# Loop replacements in a nanobody against a YlxR domain protein

The target is a YlxR domain-containing protein from Bacillota: MRKIPQRTCIVCGEKIDKKNLIRVVKNKEGEVFYDPTGKANGRGAYLCGSDECTEAILKKNALNRAFKMEIDEAVKLKIMDDVKNAKK

The starting binder is a nanobody (VHH): EVQLVESGGGLVKPGGSLRLSCAASGFTVDDNWLAWFRQAPGKEREFVSKIFLNDKTEYADSVKGRFTISRDNAKNSLYLQMNSLRAEDTAVYYCARVNDVGGEEEFIWGQGTLVTVSS

The predicted pose of the binder on its target:
């Protein structure tokens, strides 16, 4: 029987079925971006998609912590916008 | 340098209470997942409680309803309020910073504080 894969939101700790998750990836070149496919190469950080958790990208530097790097504000804002548009 | 220092451990009778503190330096508790673990003599370290970025909390079933995790961002500290203590709560308690990326948890541990619950 196939296990249903889950990931944990980096902000709130809620467990999320893979099909419902928001994935942000850091690739080997160090670029950080929203991955709507779930298959982009790189290290994935996951979010539940709530407005509170999405805003933590900027307000709490959630991605800086998850990826252990400084991330430009412009990159964070782009990701937040992409995530919000994906939920339409 | 990242450090976590636990305090507040001691000897307490069954039914009593203790409050553990964990002072953090080198990082901000507000921006991190934080946890308490414990290790009883002869046993593996086990999960006690975790607090997330949005202050959502989790507890091991064995402590739910008796223990409360909290943090104070102004003091850059994590706390564990332990009530209705039992002999089986005797352990060294560890504060930890948790980073979870891609399902891989990474921990930074404190040195621990001993809690003994004995008649």
């Amino acid at each position: 029987m196939r296990k249903i894969p889950q990931r944990t939101c980096i902000v709130c700790g809620e467990k999320i079925d893979k099909k419902n998750l928001i994935r942000v990836v850091k690739n080997k070149e160090g670029e950080v971006f929203y991955d709507p496919t779930g298959k982009a190469n790189g290290r994935g950080a996951y979010l539940c998609g709530s407005d509170e958790c999405t805003e933590a990208i900027l307000k709490k530097n959630a991605l800086n912590r998850a990826f252990k790097m400084e991330i430009d504000e412009a990159v964070k804002l782009k990701i937040m916008d992409d995530v919000k548009n994906a939920k339409k | 340098e990242v450090q976590l220092v636990e305090s507040g451990g001691g000897l307490v009778k069954p039914g009593g209470s203790l409050r553990l503190s964990c002072a953090a330096s080198g990082f901000t508790v507000d921006d991190n997942w934080l946890a308490w673990f414990r290790q009883a003599p002869g046993k593996e370290r086990e999960f006690v409680s975790k607090i997330f970025l949005n202050d959502k909390t989790e507890y091991a079933d064995s402590v739910k309803g008796r223990f409360t995790i909290s943090r104070d961002n102004a003091k850059n500290s994590l706390y564990l309020q332990m009530n209705s203590l039992r002999a089986e709560d005797t352990a060294v308690y560890y504060c930890a910073r948790v980073n979870d990326v891609g399902g891989e948890e990474e921990f930074i541990w404190g040195q621990g504080t001993l809690v003994t619950v004995s008649s």

The site on the target includes a stretch from Thr8 to Glu14, with hydrophobic Ile10 and Val11 in its middle. Beside it lies a mostly helical region carrying Glu52, Asn61 and the basic residues Lys60, Arg65 and Lys68.

Every structure here, and every gain, loss or tie, is a computational estimate rather than a measurement. Numbering is sequential along each chain, with no antibody scheme. Each mutant is built on and compared with the reference, meaning the best design so far.

## Asp31Phe + Val101Tyr

Aromatic rings replace an acid in CDR1 and a small hydrophobic residue in CDR3. The starting design cannot be placed reliably on the target, so the old contacts are unknown.

The predicted interface is about as good as that of the reference, which stays. The mutant's placement is also uncertain, leaving no contacts to interpret.

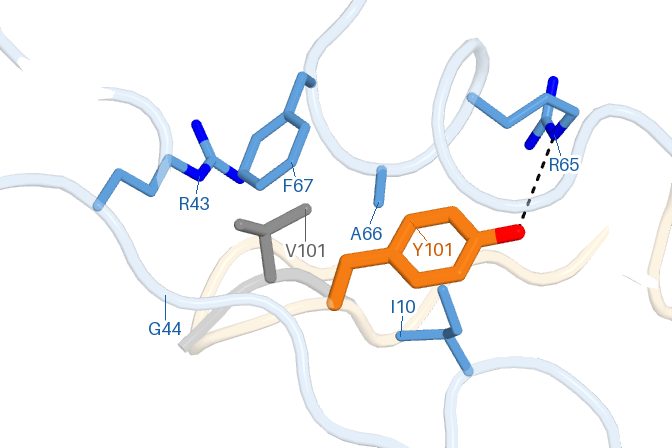
Val101Tyr near target Ile10, Arg43, Arg65 and Phe67, with the old side chain gray, the new one orange and target residues blue. Throughout, dashed lines are the polar contacts of just the one model drawn; the text goes by what most predictions agree on, which may be fewer bonds.

## Asp31Ser + Phe52Ser

Serine takes the place of both the CDR1 acid and a CDR2 ring, neither with known partners.

In the prediction, this pair underperforms the reference and is dropped. No dependable binding mode emerges to show which replacement is responsible.

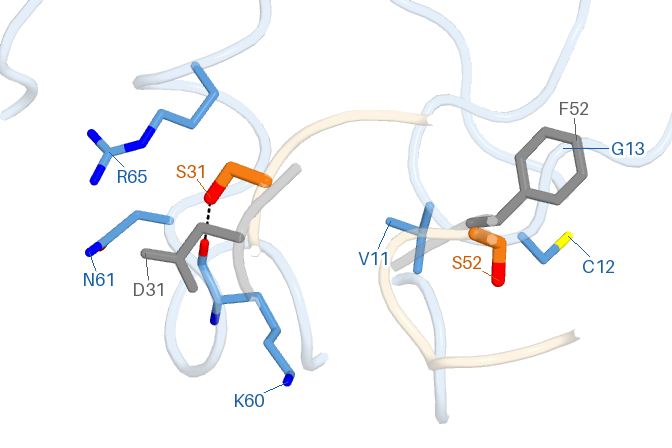
Phe52Ser and Asp31Ser, with target Val11 to Gly13, Lys60, Asn61 and Arg65.

## Asp30Tyr + Leu53Phe

This mutant enlarges one side chain in CDR1 and one in CDR2, whose original contacts are undefined.

Binding is expected to diminish, so neither is kept. Added bulk or lost charge could matter, but the modelled complex is too uncertain to tell.

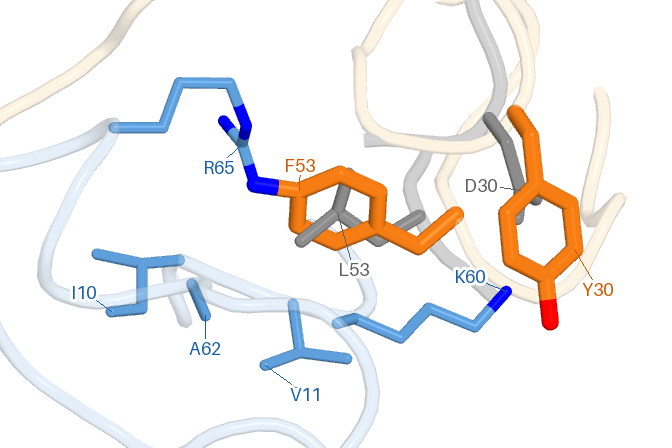
Leu53Phe and Asp30Tyr, with target Ile10, Val11, Lys60, Ala62 and Arg65.

## Asn32Ser + Asn54Lys

A CDR1 asparagine shrinks to serine, and a CDR2 asparagine becomes a long, positively charged lysine. Neither has an assignable contact beforehand.

The result is a weaker predicted binder than the reference and is set aside. It still has no settled position, so contacts offer no explanation.

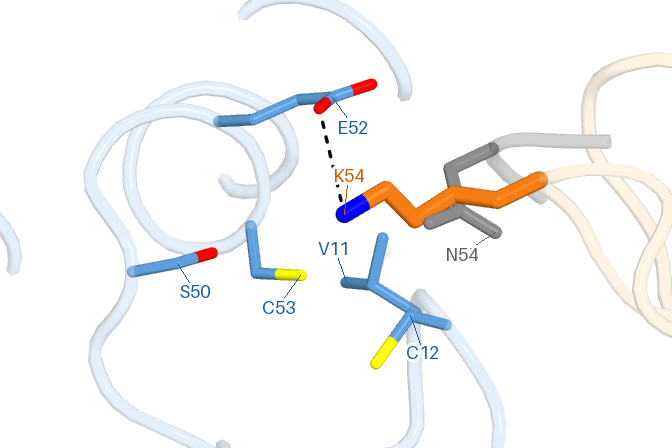
Asn54Lys, with target Val11, Cys12, Ser50, Glu52 and Cys53.

## Phe52Met + Asn54Leu

Both replacements lie in CDR2, where the old partners are unknown. A ring becomes a flexible thioether chain, and a polar amide becomes a hydrocarbon of similar size.

The computed interface is better than that of the reference, and this mutant takes over. The nanobody now adopts a well-defined pose, with Met52 against target Cys12 and Gly13, and Leu54 against target Val11 and Glu52. Leucine plausibly suits the nonpolar Val11 surface better than asparagine or lysine, although this pair does not separate its effect from that of methionine.

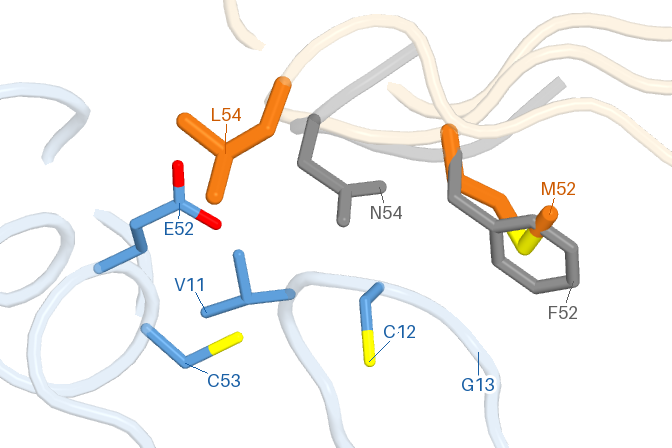
Asn54Leu and Phe52Met, with target Val11 to Gly13, Glu52 and Cys53.

## Lys56Arg

Lys56 in CDR2 rests against target Cys12. Arginine keeps the charge but spreads it over a flat guanidinium group.

The mutant roughly matches the reference in the prediction and is not adopted. Arg56 touches the same cysteine and finds no new partner, which may explain the tie. Elsewhere, binder Asp100 meets target Thr8, while binder Asn99 loses a hydrogen bond to the target's Arg65 backbone and binder Glu104 loses a salt bridge with target Arg43.

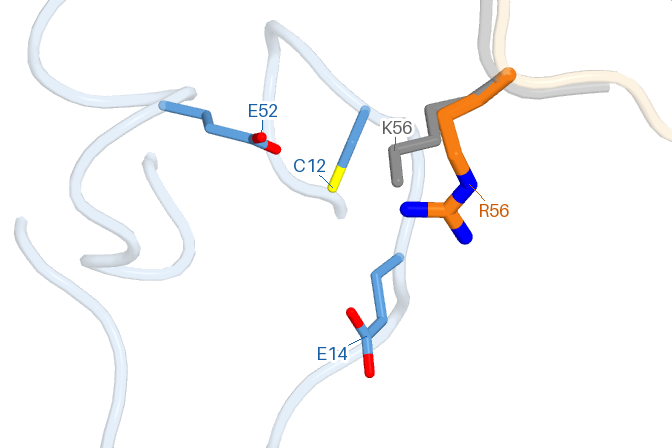
Lys56Arg, with target Cys12, Glu14 and Glu52.

## Asp30Thr + Leu53Asp

Asp30 in CDR1 forms a salt bridge with target Lys60. Leu53 in CDR2 lies against target Val11 and Ala62 and shares a backbone-to-backbone hydrogen bond with that valine.

Expected binding is essentially unaltered, and the reference stands. Thr30 has no lasting contact, but Asp53 keeps both interactions with Val11 and pairs with target Arg65. One salt bridge to the basic region may be making up for the loss of another.

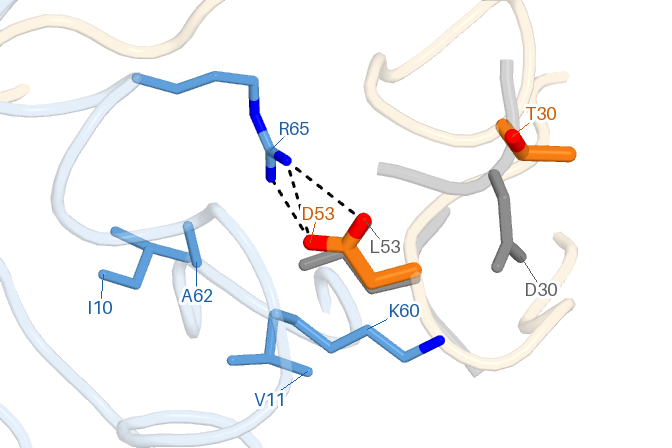
Leu53Asp and Asp30Thr, with target Val11, Lys60, Ala62 and Arg65.

## Met52Phe + Lys56Arg

In CDR2, Met52 covers target Cys12 and Gly13, and Lys56 also touches Cys12. The first returns to phenylalanine and the second becomes arginine.

This is a stronger predicted binder and becomes the reference. Phe52 covers the same two residues, while Arg56 now hydrogen-bonds to their backbones and forms a salt bridge with target Glu14. Binder Asp31 also gains hydrogen bonds to target Asn61. Since arginine is neutral alongside Met52, the more rigid ring may fit better itself or help position Arg56. Leu54 is carried forward with both.

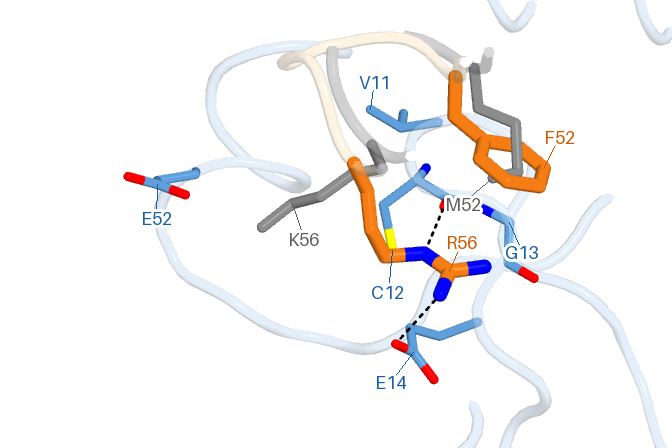
Lys56Arg and Met52Phe, with target Val11 to Glu14 and Glu52.

## Asp30Trp + Asp100Phe

Two acids become aromatic. Asp30 pairs with target Lys60, whereas Asp100 in CDR3 only grazes target Thr8 and Ala66.

The modelled interface is about equal to that of the reference, so neither replacement is kept. Trp30 has a hydrogen bond from its backbone to Lys60 in place of the salt bridge, and Phe100 settles against Thr8. A gain in CDR3 could be cancelling a loss in CDR1, or both effects could be small.

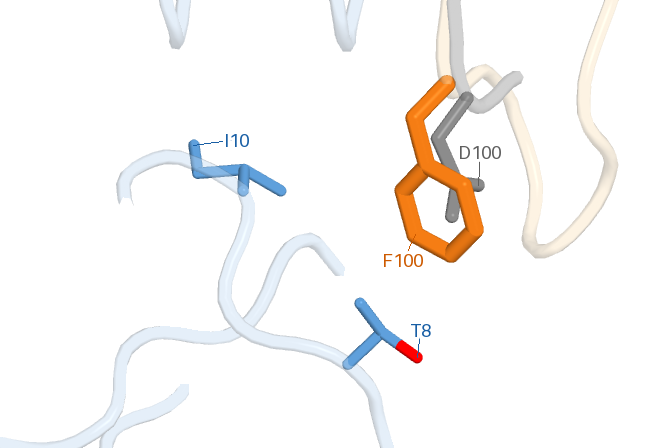
Asp100Phe, with target Thr8 and Ile10.

## Asp31Tyr + Asn99Gln

Asp31 in CDR1 hydrogen-bonds to the side chain and backbone of target Asn61 and forms a salt bridge with target Arg65. Asn99 in CDR3 leans on that arginine and bonds to its backbone.

The pair is computed to underperform the reference and is discarded. Tyr31 lies against target Lys60 and keeps a bond from its own backbone to Arg65, but the salt bridge and Asn61 bonds disappear. Gln99 merely brushes target Arg65 and Lys68. Both positions lose polar contacts that depend on precise geometry, so either could account for the decline.

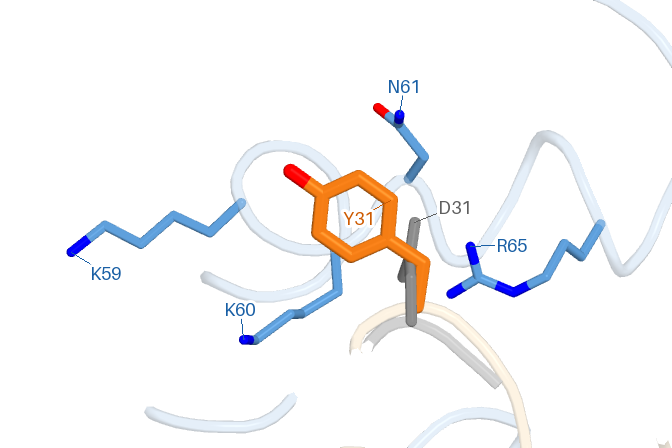
Asp31Tyr, with target Lys59, Lys60, Asn61 and Arg65.

## Asp30Tyr + Leu53Phe, with Leu54 and Arg56 present

This pair returns on a reference with readable contacts. Asp30 bridges to target Lys60, and Leu53 touches target Val11 and Lys60.

Predicted binding is greatly diminished, and the reference is retained. Tyr30 touches and hydrogen-bonds to Lys60, while Phe53 keeps leucine's contacts and adds target Ala62. However, the salt bridge is gone and binder Leu54 leaves target Cys53. The rings may disturb how the loops sit, though the contacts hardly explain so large a drop.

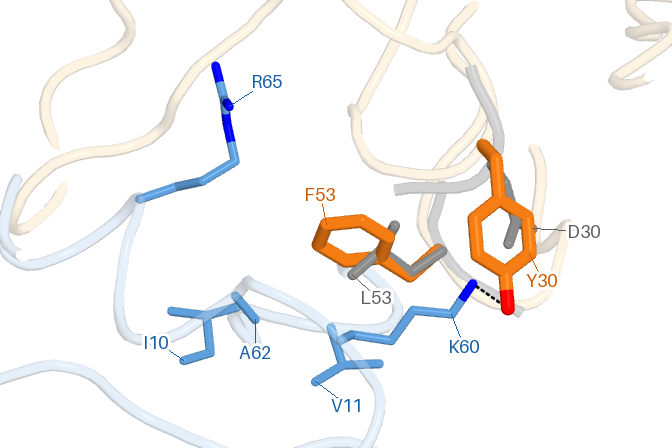
Leu53Phe and Asp30Tyr among target Ile10, Val11, Lys60, Ala62 and Arg65.

## Asp30Thr + Arg56Ser

Small hydroxyl side chains replace two charged ones. Asp30 pairs with target Lys60, and Arg56 pairs with target Glu14 while bonding to the backbone of target Cys12 and Gly13.

The mutant is a far weaker predicted binder and goes no further. Thr30 scarcely reaches Lys60, Ser56 retains only the bond to Cys12, and binder Asp31 lets go of target Asn61. Unlike the earlier Thr30 mutant, this one loses two salt bridges and gains none, a likely reason for the difference.

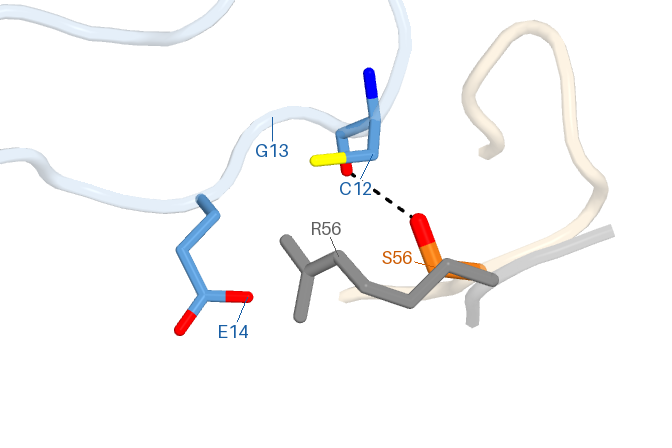
Arg56Ser, with target Cys12, Gly13 and Glu14.

## Trp33Thr + Arg56Tyr

Trp33 in CDR1 lies across target Ile10 and Gly13 and hydrogen-bonds to the backbone of target Val11. Arg56 holds the same stretch from Cys12 to Glu14.

In the calculation, the pair falls far behind the reference and is dropped. Thr33 hardly meets Ile10, and Tyr56 rests on Cys12 and bonds to target Glu52. The nanobody shifts, gaining a salt bridge from its Glu58 to target Lys15 but losing the hold of its Asp31 on target Asn61. Removing two anchors from one stretch probably unseats it, though their shares cannot be separated.

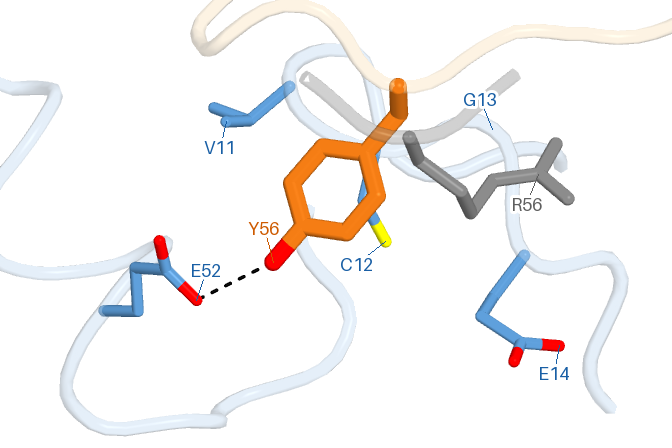
Arg56Tyr, with target Val11 to Glu14 and Glu52.

## Asp30Gln

The CDR1 acid that pairs with target Lys60 becomes a longer, neutral amide.

The predicted interface is worse than that of the reference, so aspartate stays. Gln30 makes only glancing contact with Lys60, and neighbouring Asp31 loses target Asn61. This single replacement suggests that a short acid here both complements the basic surface and helps keep CDR1 in place.

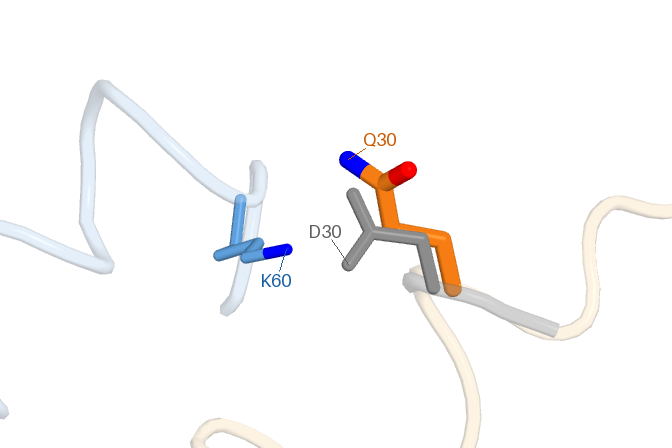
Asp30Gln, with target Lys60.

## Asp100Leu

Asp100 in CDR3 has only marginal contact with target Thr8 and Ala66. Leucine has a similar branched shape without the charge.

Binding is expected to improve greatly, making this the new reference. Leu100 sits against Thr8, and binder Trp33 gains contact with target Val11, although binder Arg56 loses its bond to target Gly13. An acid at an interface is costly to strip of water when it has no partner, and leucine probably avoids that cost while adding nonpolar contact. Phenylalanine may have offered a similar benefit earlier, masked by the loss of Asp30.

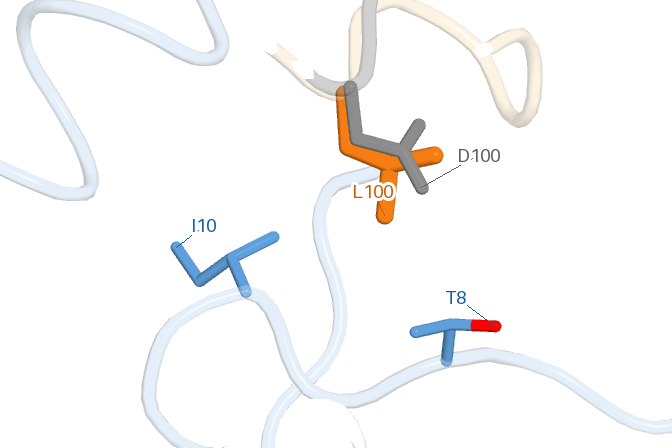
Asp100Leu, with target Thr8 and Ile10.

## Phe52Pro

Proline replaces the CDR2 ring that covers target Cys12 and Gly13.

This gives a much weaker predicted binder, and Phe52 is retained. The nanobody can no longer be placed reliably, so there are no new contacts to read. Proline removes a broad surface, restricts the backbone and lacks an amide hydrogen, any of which could disrupt CDR2.

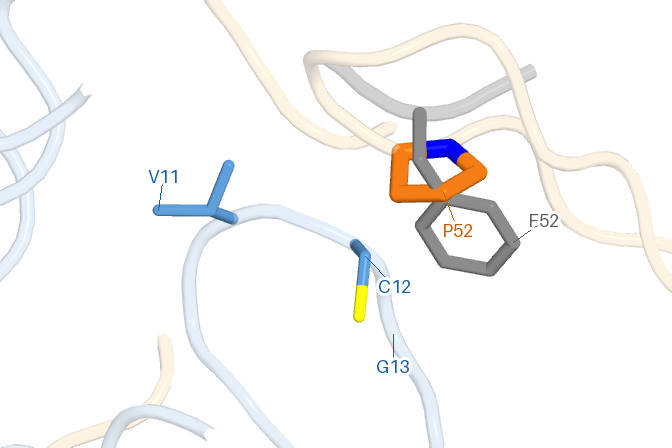
Phe52Pro, with target Val11, Cys12 and Gly13.

## Asp31Glu + Leu100Tyr

Asp31, which engages target Lys60, Asn61 and Arg65, grows by one methylene. Leu100, against target Thr8, becomes a phenol.

The pair is predicted to underperform the reference and is not kept. Glu31 preserves the salt bridge and most other contacts but loses the bond to the Asn61 backbone. Tyr100 still touches Thr8 and adds a hydrogen bond to it. Elsewhere, binder Asp30 and Leu53 lose contacts with Lys60, and binder Trp33 no longer rests on target Val11. The larger side chains may loosen the surrounding fit, but neither can be blamed alone.

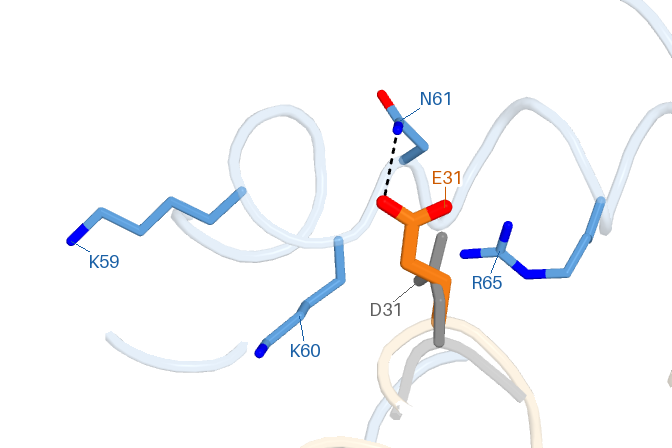
Asp31Glu, with target Lys59, Lys60, Asn61 and Arg65.

## The final design and what the target wants

The best design overall carries Asn54Leu + Lys56Arg + Asp100Leu. It has a confidently modelled interface and is predicted to be far better than the start.

Its sequence is: EVQLVESGGGLVKPGGSLRLSCAASGFTVDDNWLAWFRQAPGKEREFVSKIFLLDRTEYADSVKGRFTISRDNAKNSLYLQMNSLRAEDTAVYYCARVNLVGGEEEFIWGQGTLVTVSS

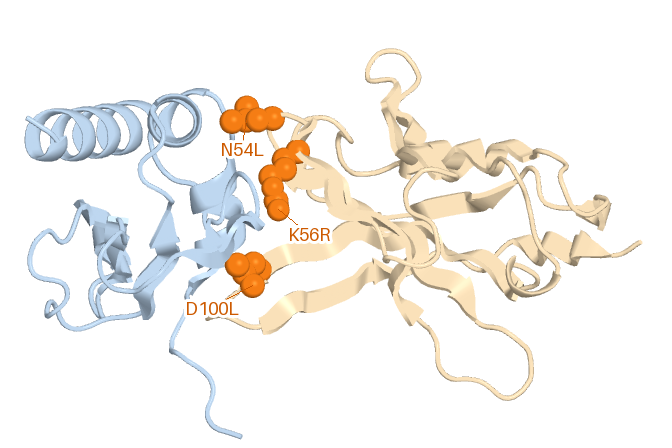
The whole final complex, with the target pale blue, the binder pale orange and side chains that differ from the start as orange spheres.

The predictions favor hydrophobic cover over the target's Thr8 to Gly13 stretch, supplied by binder Trp33, Phe52, Leu53, Leu54 and Leu100. Leu100 has the clearest support, since its large gain comes from a single replacement. Binder Trp33, Leu53 and Arg56 also hydrogen-bond to the target's backbone there, and Arg56, with Phe52 present, reaches the charge of target Glu14.

Opposite the basic helical region, the predictions favor short acidic or polar side chains. Binder Asp31 engages target Asn61 and Arg65, with binder Asn32 and Asn99 also against that arginine. Binder Asp30 meets target Lys60, through a salt bridge in earlier references and through its backbone in the final model. Binder Val101 touches target Lys68, and binder Glu106, never varied here, forms a salt bridge with it.

The predictions argue against an unpaired acid at binder position 100, proline at 52 and glutamine at 30. Paired replacements also caution against rings at both 30 and 53, and against giving up Arg56 together with Asp30 or Trp33. A larger side chain can add a contact while the design as a whole gets worse, so check what its neighbours lose as well.